User: The target is a CZB domain-containing protein from Methylophaga: MQKIILMASTASFLNTVKLDHAVWKNQIYAAIDTENYQFSVNDHTQCRLGEWYYRGAGASEYVALNNFKAIEKPHEQVHVSGKAAIQAAANGDKAETLNMLSAMEHASIQVVSAIDDLLDEYFNQLHRYSK
The starting antibody Fv is: VH: EVQLQESGPSLVKPSQTLSLTCSVTGDSVTDGIWSWIRKFPGNKLEYMGYIFFNGITYYHPSLKSRISITRDTSKNQYYLQLNSVTTEDTATYYCASRARNVWGAGTTVTVSS VL: DIVLTQSPATLSVTPGDSVSLSCRASQSVSNYLHWYQQKSHESPRLLIKYISQSLSGIPSRFSGSGSGTDFTLSINSVETEDFGMYFCQQGLQAPRTFGGGTKLEIK

Predicted complex (target, then binder):
């Protein structure tokens, strides 16, 4: 019973974090579309995934899972690429803007995949303990 | 098998810097999260801080102005530095692997003139 | 900081007694509550993780229960090797904090 509740709450939180990143990316597109180049977005350590990862339950409870480490680099890349896209747009560099947005979207797919892999690993470990 | 061993001085004078080394075998300091914990006289435990596999650190807020946790990946060691110590820093200091749930044996440090 | 308050501070018992050690959190810690044992001249050892999950090699006489803010470590039929300090610890958020400990000693 407690294992199932913990699994569900973790999955719910991490799936909610995927939505947070969709909202974050939309802020990048909106800043470029409205030419708001002074728009400031958080870095990967300050968003809700970053809080969980470095200072929350992620750092405390999930570090032993192989797929925990795999989240870090693509997560950072989403934030770095999004900020770089705004900078390129501010410089009038259309080609670089599109390159950085593409890098941001690719990294975003990798974050989602890494979260799903972490959840699968976590559930498989709990299954082994339940037997 | 993962083993951690603390080393450093057993006596440090007030206002000096306490420097400890954790030597790690059986795992790499470039994987996981590596911690320093201390136990005061009177049996209180304090989680002082930790360093991630990517070098990002977290420090207990009460220590943030005077603590530093670093590593040397070539030696597979990580370090505690605590500046401006007082007698209230007298404790047994442990290094620990969060990922492996393994602690070092601990080293007792007395801060006294 | 999440404060963990353990009671009693000292528990004097005779081998064979069954005991319960209390840990209360200043706010909910979800399921991220763990119990450590520390015998004299040893480093702390993790006994129970996630409220009630025993580590491999931990005697079955140790069990954990509770939820949210109120947690209990139970030792059914204390043995002489069980005397020492017991700490609860929360892993929900930094700074990770320990309770003040309960000393289990021979009566």
How does it sit?

Model: It lies across a mostly helical surface. The heavy chain covers Y53, Y54, V63 and K69 through E72, while the light chain reaches Q2, L6 and R55 through Y62. Binder residues carry H: or L:, target residues have no prefix, and numbering is sequential along each chain. All structures and binding changes here are computed, and none is confirmed by measurement. Each candidate is compared with the parent, the best design so far.

User: L:S52 hydrogen-bonds to Q2, and the L:G91 backbone to S60. Report the expected outcome of L:S52A with L:G91Y.

Model: Binding is likely impaired, and no reliable pose emerges. Alanine lacks the hydroxyl and tyrosine may crowd the space beside S60, but either mutation could be responsible.

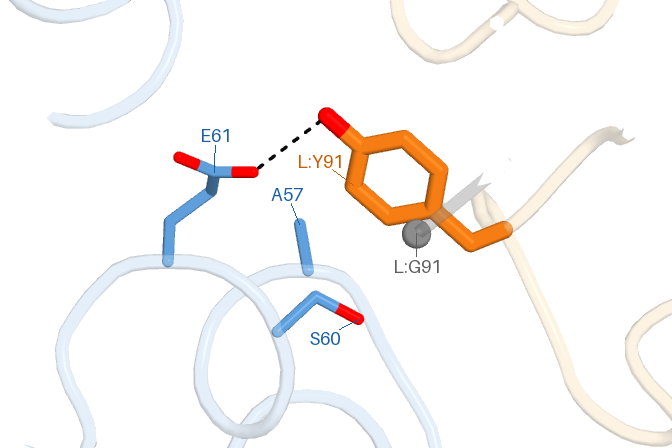
L:G91Y near A57, S60 and E61, with the old side chain gray, the new one orange and target residues blue. Throughout, dashed lines are the polar contacts of just the one model drawn; only those that persist from model to model count as bonds in the text.

User: L:Y32 lies against L6, A57, E61 and Y62, hydrogen-bonding to Y62. L:A94 touches R55 and pairs with its backbone. What do L:Y32G and L:A94S do to the complex?

Model: They are predicted to weaken it, leaving its arrangement uncertain. Removing such a well-connected ring is the likelier cause, though it is not isolated.

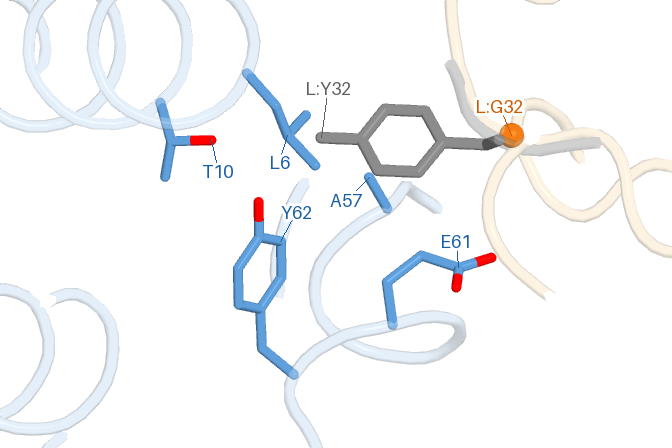
L:Y32G overlaid on the parent's pose, with L6, T10, A57, E61 and Y62.

User: H:D31 forms a salt bridge with K69, and H:Y58 rests on R55. Should I worry about H:D31H with H:Y58L?

Model: Yes, binding is predicted to worsen, with no trustworthy pose. Losing the negative charge beside lysine or the flat ring beside arginine could explain it.

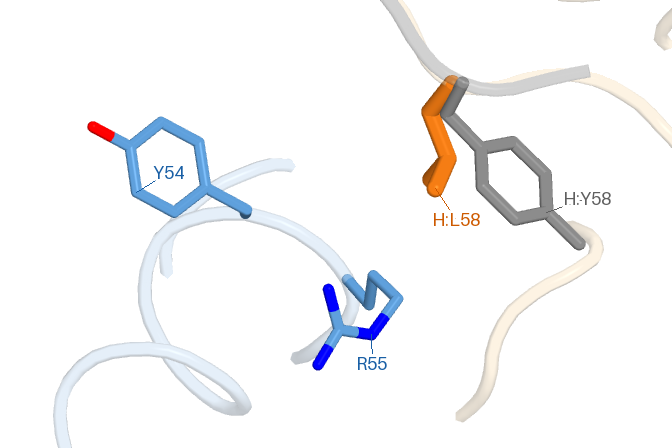
H:Y58L overlaid on the parent's pose, with Y54 and R55.

User: L:A94 contacts R55, and L:R96 touches S60. How do L:A94F and L:R96Q look?

Model: Promising: predicted binding improves, and this becomes the parent. Both positions keep their contacts, while H:Y58 gains Y54 and H:N54 loses its hydrogen bond to Y54. Phenylalanine may offer R55 a broader surface, and glutamine removes a positive charge from that neighborhood.

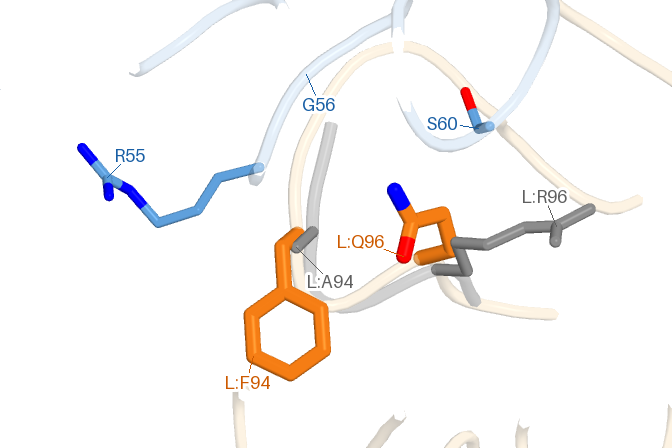
L:R96Q and L:A94F with R55, G56 and S60.

User: L:Y50 touches L6 and E61, hydrogen-bonding to E61's side chain and backbone. L:Q93 grazes R55 and G56. What is expected of L:Y50H with L:Q93S?

Model: Binding is likely improved, so both carry forward. Histidine keeps L6 and the bond to E61's side chain, while serine only brushes R55. With contacts reduced, the interface offers no clear explanation.

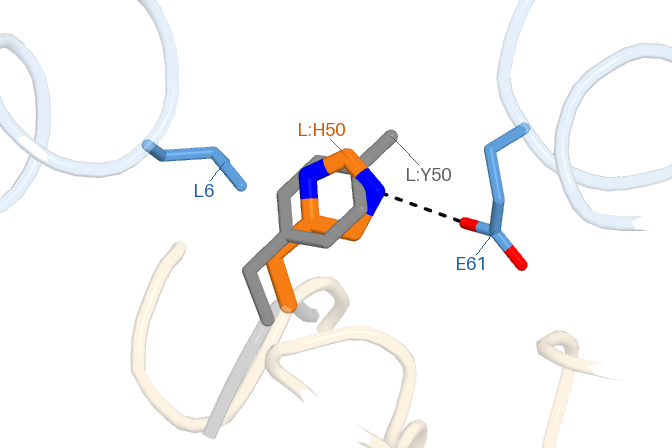
L:Y50H beside L6 and E61.

User: H:N54 hydrogen-bonds to E72, and L:N31 touches L6. What do H:N54S and L:N31Y do?

Model: They strengthen the modelled complex, giving a new parent. Serine preserves the E72 bond, tyrosine spreads across Q2, I5 and L6, and H:F53 picks up F68. Covering that largely hydrophobic patch plausibly helps.

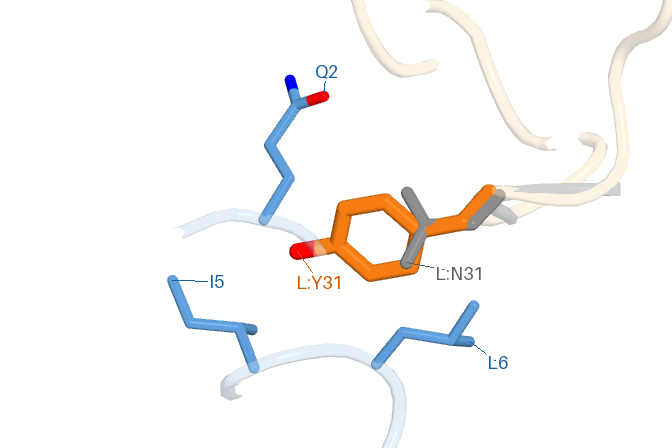
L:N31Y with Q2, I5 and L6.

User: H:R98 now hydrogen-bonds to the A59 backbone, and L:Q53 leans on K3. Might H:R98M with L:Q53E wreck binding?

Model: Binding is predicted to worsen, so the parent stays. Methionine finds no stable contact, and H:A99 loses V63. Glutamate still touches K3, which suggests the trouble lies in the heavy-chain loop.

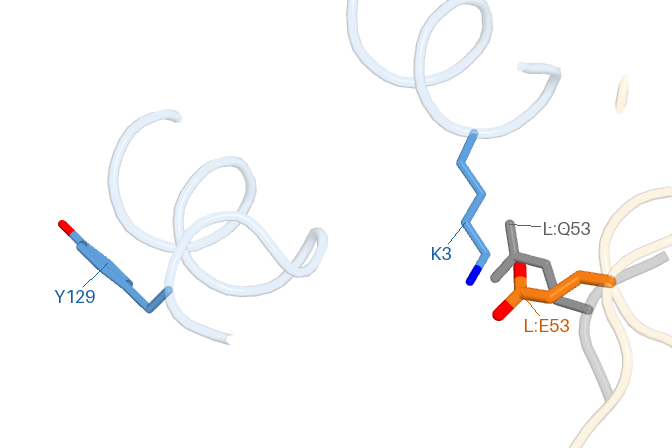
L:Q53E with K3 and Y129.

User: H:I56 sits against Y54, and L:Q53 against K3. How does H:I56L with L:Q53E look?

Model: Unremarkable, with predicted binding about the same and the parent retained. Both contacts persist, and glutamate forms no salt bridge with K3. This points further toward H:R98M as the previous candidate's problem.

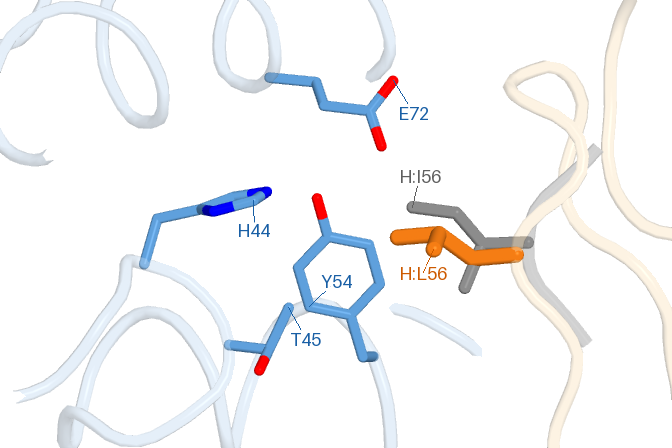
H:I56L with H44, T45, Y54 and E72.

User: H:G32 skims V63, H:R98 bonds to A59, and L:Q53 touches K3. Report the expected outcome of H:G32D, H:R98M and L:Q53E together.

Model: Binding is likely improved, and all three enter the parent. Methionine now settles on S60 and V63, and glutamate stays on K3. H:A99 gains A64 and H:S54 adds a backbone bond to E72, though H:F53 leaves Y53 and E72. Only H:G32D separates this from the earlier, unfavorable methionine candidate. Since the aspartate hardly meets V63, it probably acts indirectly, perhaps by positioning neighboring loops.

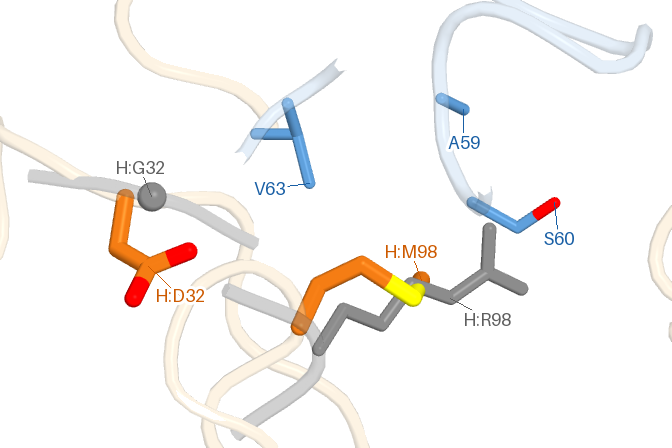
H:R98M and H:G32D with A59, S60 and V63.

User: H:D31 pairs with K69, and H:F52 nestles against Y53, Y54 and A59. What do H:D31S and H:F52D do?

Model: They are predicted to weaken the complex greatly, and no dependable pose remains. Serine gives up the salt bridge, while aspartate puts a charge into an aromatic patch, where shedding water is probably costly.

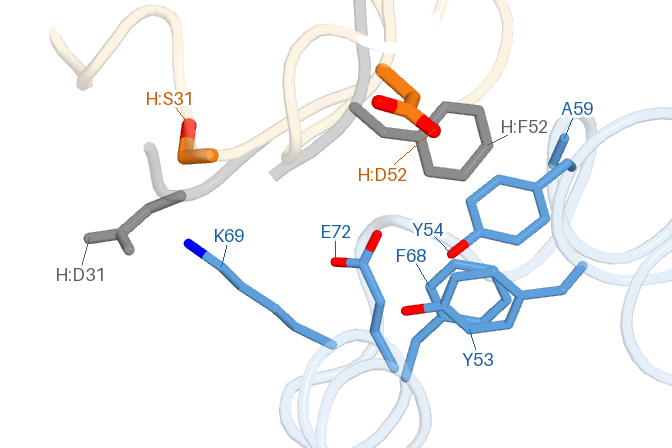
H:F52D and H:D31S with Y53, Y54, A59, F68, K69 and E72.

User: H:I33 touches A59 and V63, H:F53 touches F68 and K69, and L:H50 bonds to E61. Should H:I33L, H:F53S and L:H50Y worry me?

Model: Yes, predicted binding falls sharply. Leucine keeps its partners and tyrosine contacts L6 and E61, but serine only grazes K69 and E72. H:M98 loses S60 and V63, and H:S54 its backbone bond. The missing phenylalanine is a plausible cause, though a shift from leucine could contribute.

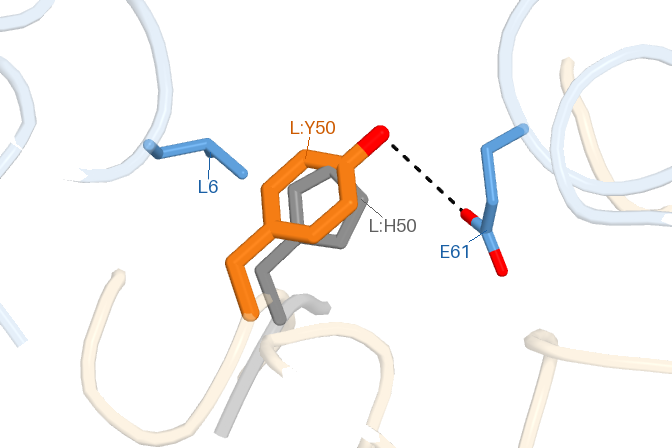
L:H50Y beside L6 and E61.

User: L:Y31 covers Q2, I5 and L6, L:Y32 spans L6, A57, E61 and Y62, and L:G91 bonds to S60. How do L:Y31N, L:Y32E and L:G91R look?

Model: Poor: modelled binding deteriorates. Asparagine reaches only L6, and glutamate sits near the like-charged E61. Arginine keeps the backbone bond and touches S60, but L:Q96 loses S60 and L:H34 loses E61. Repulsion and lost aromatic coverage probably both matter.

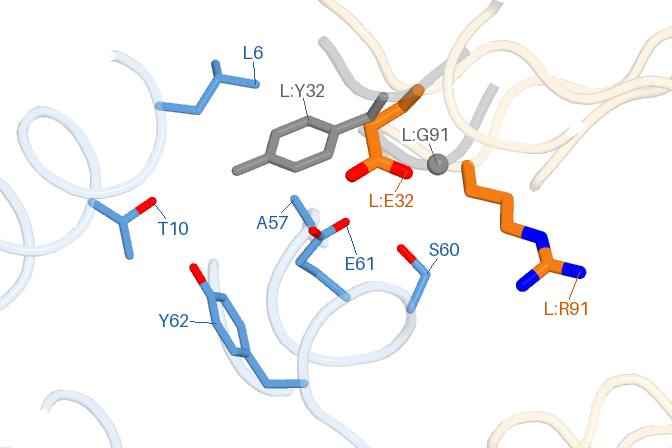
L:Y32E and L:G91R with L6, T10, A57, S60, E61 and Y62.

User: H:I33 rests on A59 and V63, and L:Y31 on Q2, I5 and L6. What is expected of H:I33T with L:Y31L?

Model: Binding is likely impaired. Threonine trades that packing for a bond to the A59 backbone, and leucine retains only L6. H:M98 and H:A99 also lose V63. Contacts gained by H:F52 and H:F53 apparently cannot offset the reduced hydrophobic coverage.

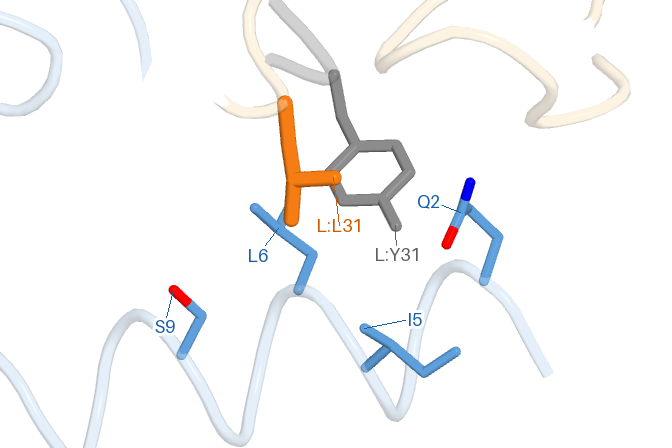
L:Y31L with Q2, I5, L6 and S9.

User: H:I33 contacts A59 and V63, and H:Y50 hydrogen-bonds to the Y54 backbone. What do H:I33R and H:Y50N do?

Model: They weaken the predicted complex. Arginine still touches both residues, but asparagine makes no lasting contact, and neighboring residues change partners. Asparagine is probably too short to reach Y54, and a charge may suit the nonpolar V63 poorly.

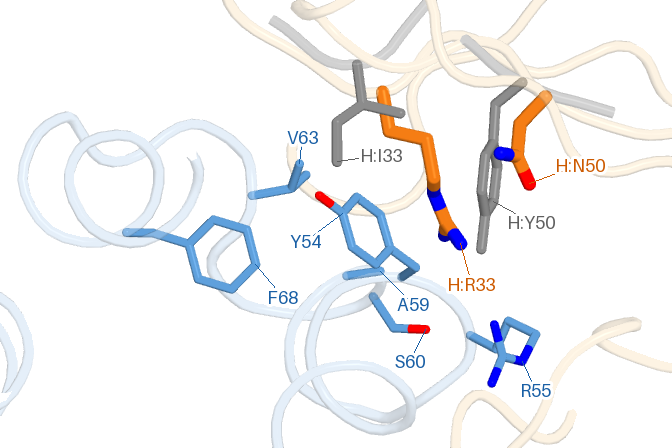
H:I33R and H:Y50N with Y54, R55, A59, S60, V63 and F68.

User: H:S54 bonds to E72 through both side chain and backbone, and L:Y31 covers Q2, I5 and L6. Are H:S54L and L:Y31F a concern?

Model: No, they seem to leave predicted binding alone, and the parent stays. Leucine keeps the backbone bond and lies against E72 and K73, perhaps compensating for the lost hydroxyl. Phenylalanine retains all of tyrosine's partners, suggesting the ring is what counts.

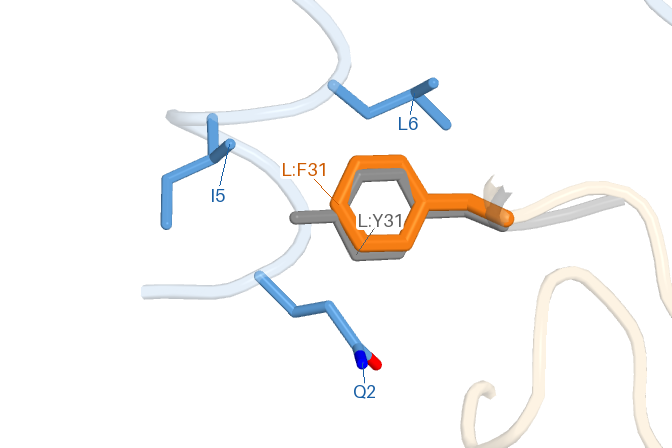
L:Y31F with Q2, I5 and L6.

User: H:D31 pairs with K69, H:S54 bonds to E72, and H:I56 touches Y54. How do H:D31F, H:S54D and H:I56L look?

Model: Unfavorable: predicted binding declines. Phenylalanine touches K69 without a salt bridge, H:T30 loses its backbone bond to K69, and aspartate faces the negative E72. Leucine keeps Y54 and appeared tolerated earlier, so the charge changes are the likelier causes.

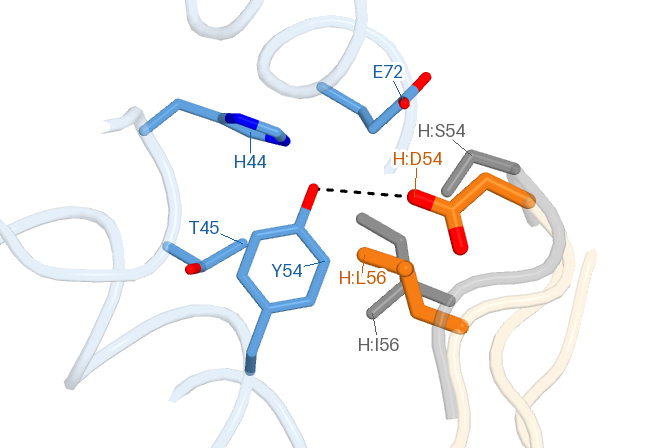
H:I56L and H:S54D with H44, T45, Y54 and E72.

User: Which design comes out best?

Model: The candidate that introduces H:G32D, with a confidently modelled interface and far better predicted binding than the start. It carries H:G32D, H:N54S, H:R98M, L:N31Y, L:Y50H, L:Q53E, L:Q93S, L:A94F and L:R96Q.
Its sequence is: VH: EVQLQESGPSLVKPSQTLSLTCSVTGDSVTDDIWSWIRKFPGNKLEYMGYIFFSGITYYHPSLKSRISITRDTSKNQYYLQLNSVTTEDTATYYCASMARNVWGAGTTVTVSS VL: DIVLTQSPATLSVTPGDSVSLSCRASQSVSYYLHWYQQKSHESPRLLIKHISESLSGIPSRFSGSGSGTDFTLSINSVETEDFGMYFCQQGLSFPQTFGGGTKLEIK

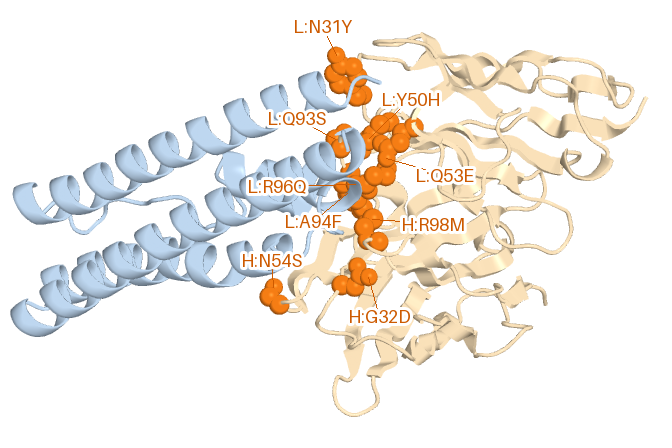
The whole final complex, target pale blue and binder pale orange, with side chains that differ from the start as orange spheres.

User: So what does this target want from a binder?

Model: Most mutations come in groups, so individual preferences are inferred. The predictions favor aromatic coverage: H:F52 on Y53 and Y54, H:F53 on F68, H:Y58 and L:F94 on R55, L:Y32 by Y62, and tyrosine or phenylalanine at L:31 over I5 and L6. Around V63 they favor hydrophobic H:I33 and H:M98, the latter only alongside H:D32.

The favored polar anchors are acidic H:D31 for K69, H:Y50 for the Y54 backbone, L:H34 and L:H50 for E61, and a neutral residue at H:54 for E72. The backbones of L:G91, L:L92 and L:F94 hold S60, A57 and R55.

The predictions argue against acids facing E61 or E72, charge in the aromatic patch, bulk at L:91, losing the K69 salt bridge, and replacing these contact rings with small or nonaromatic side chains.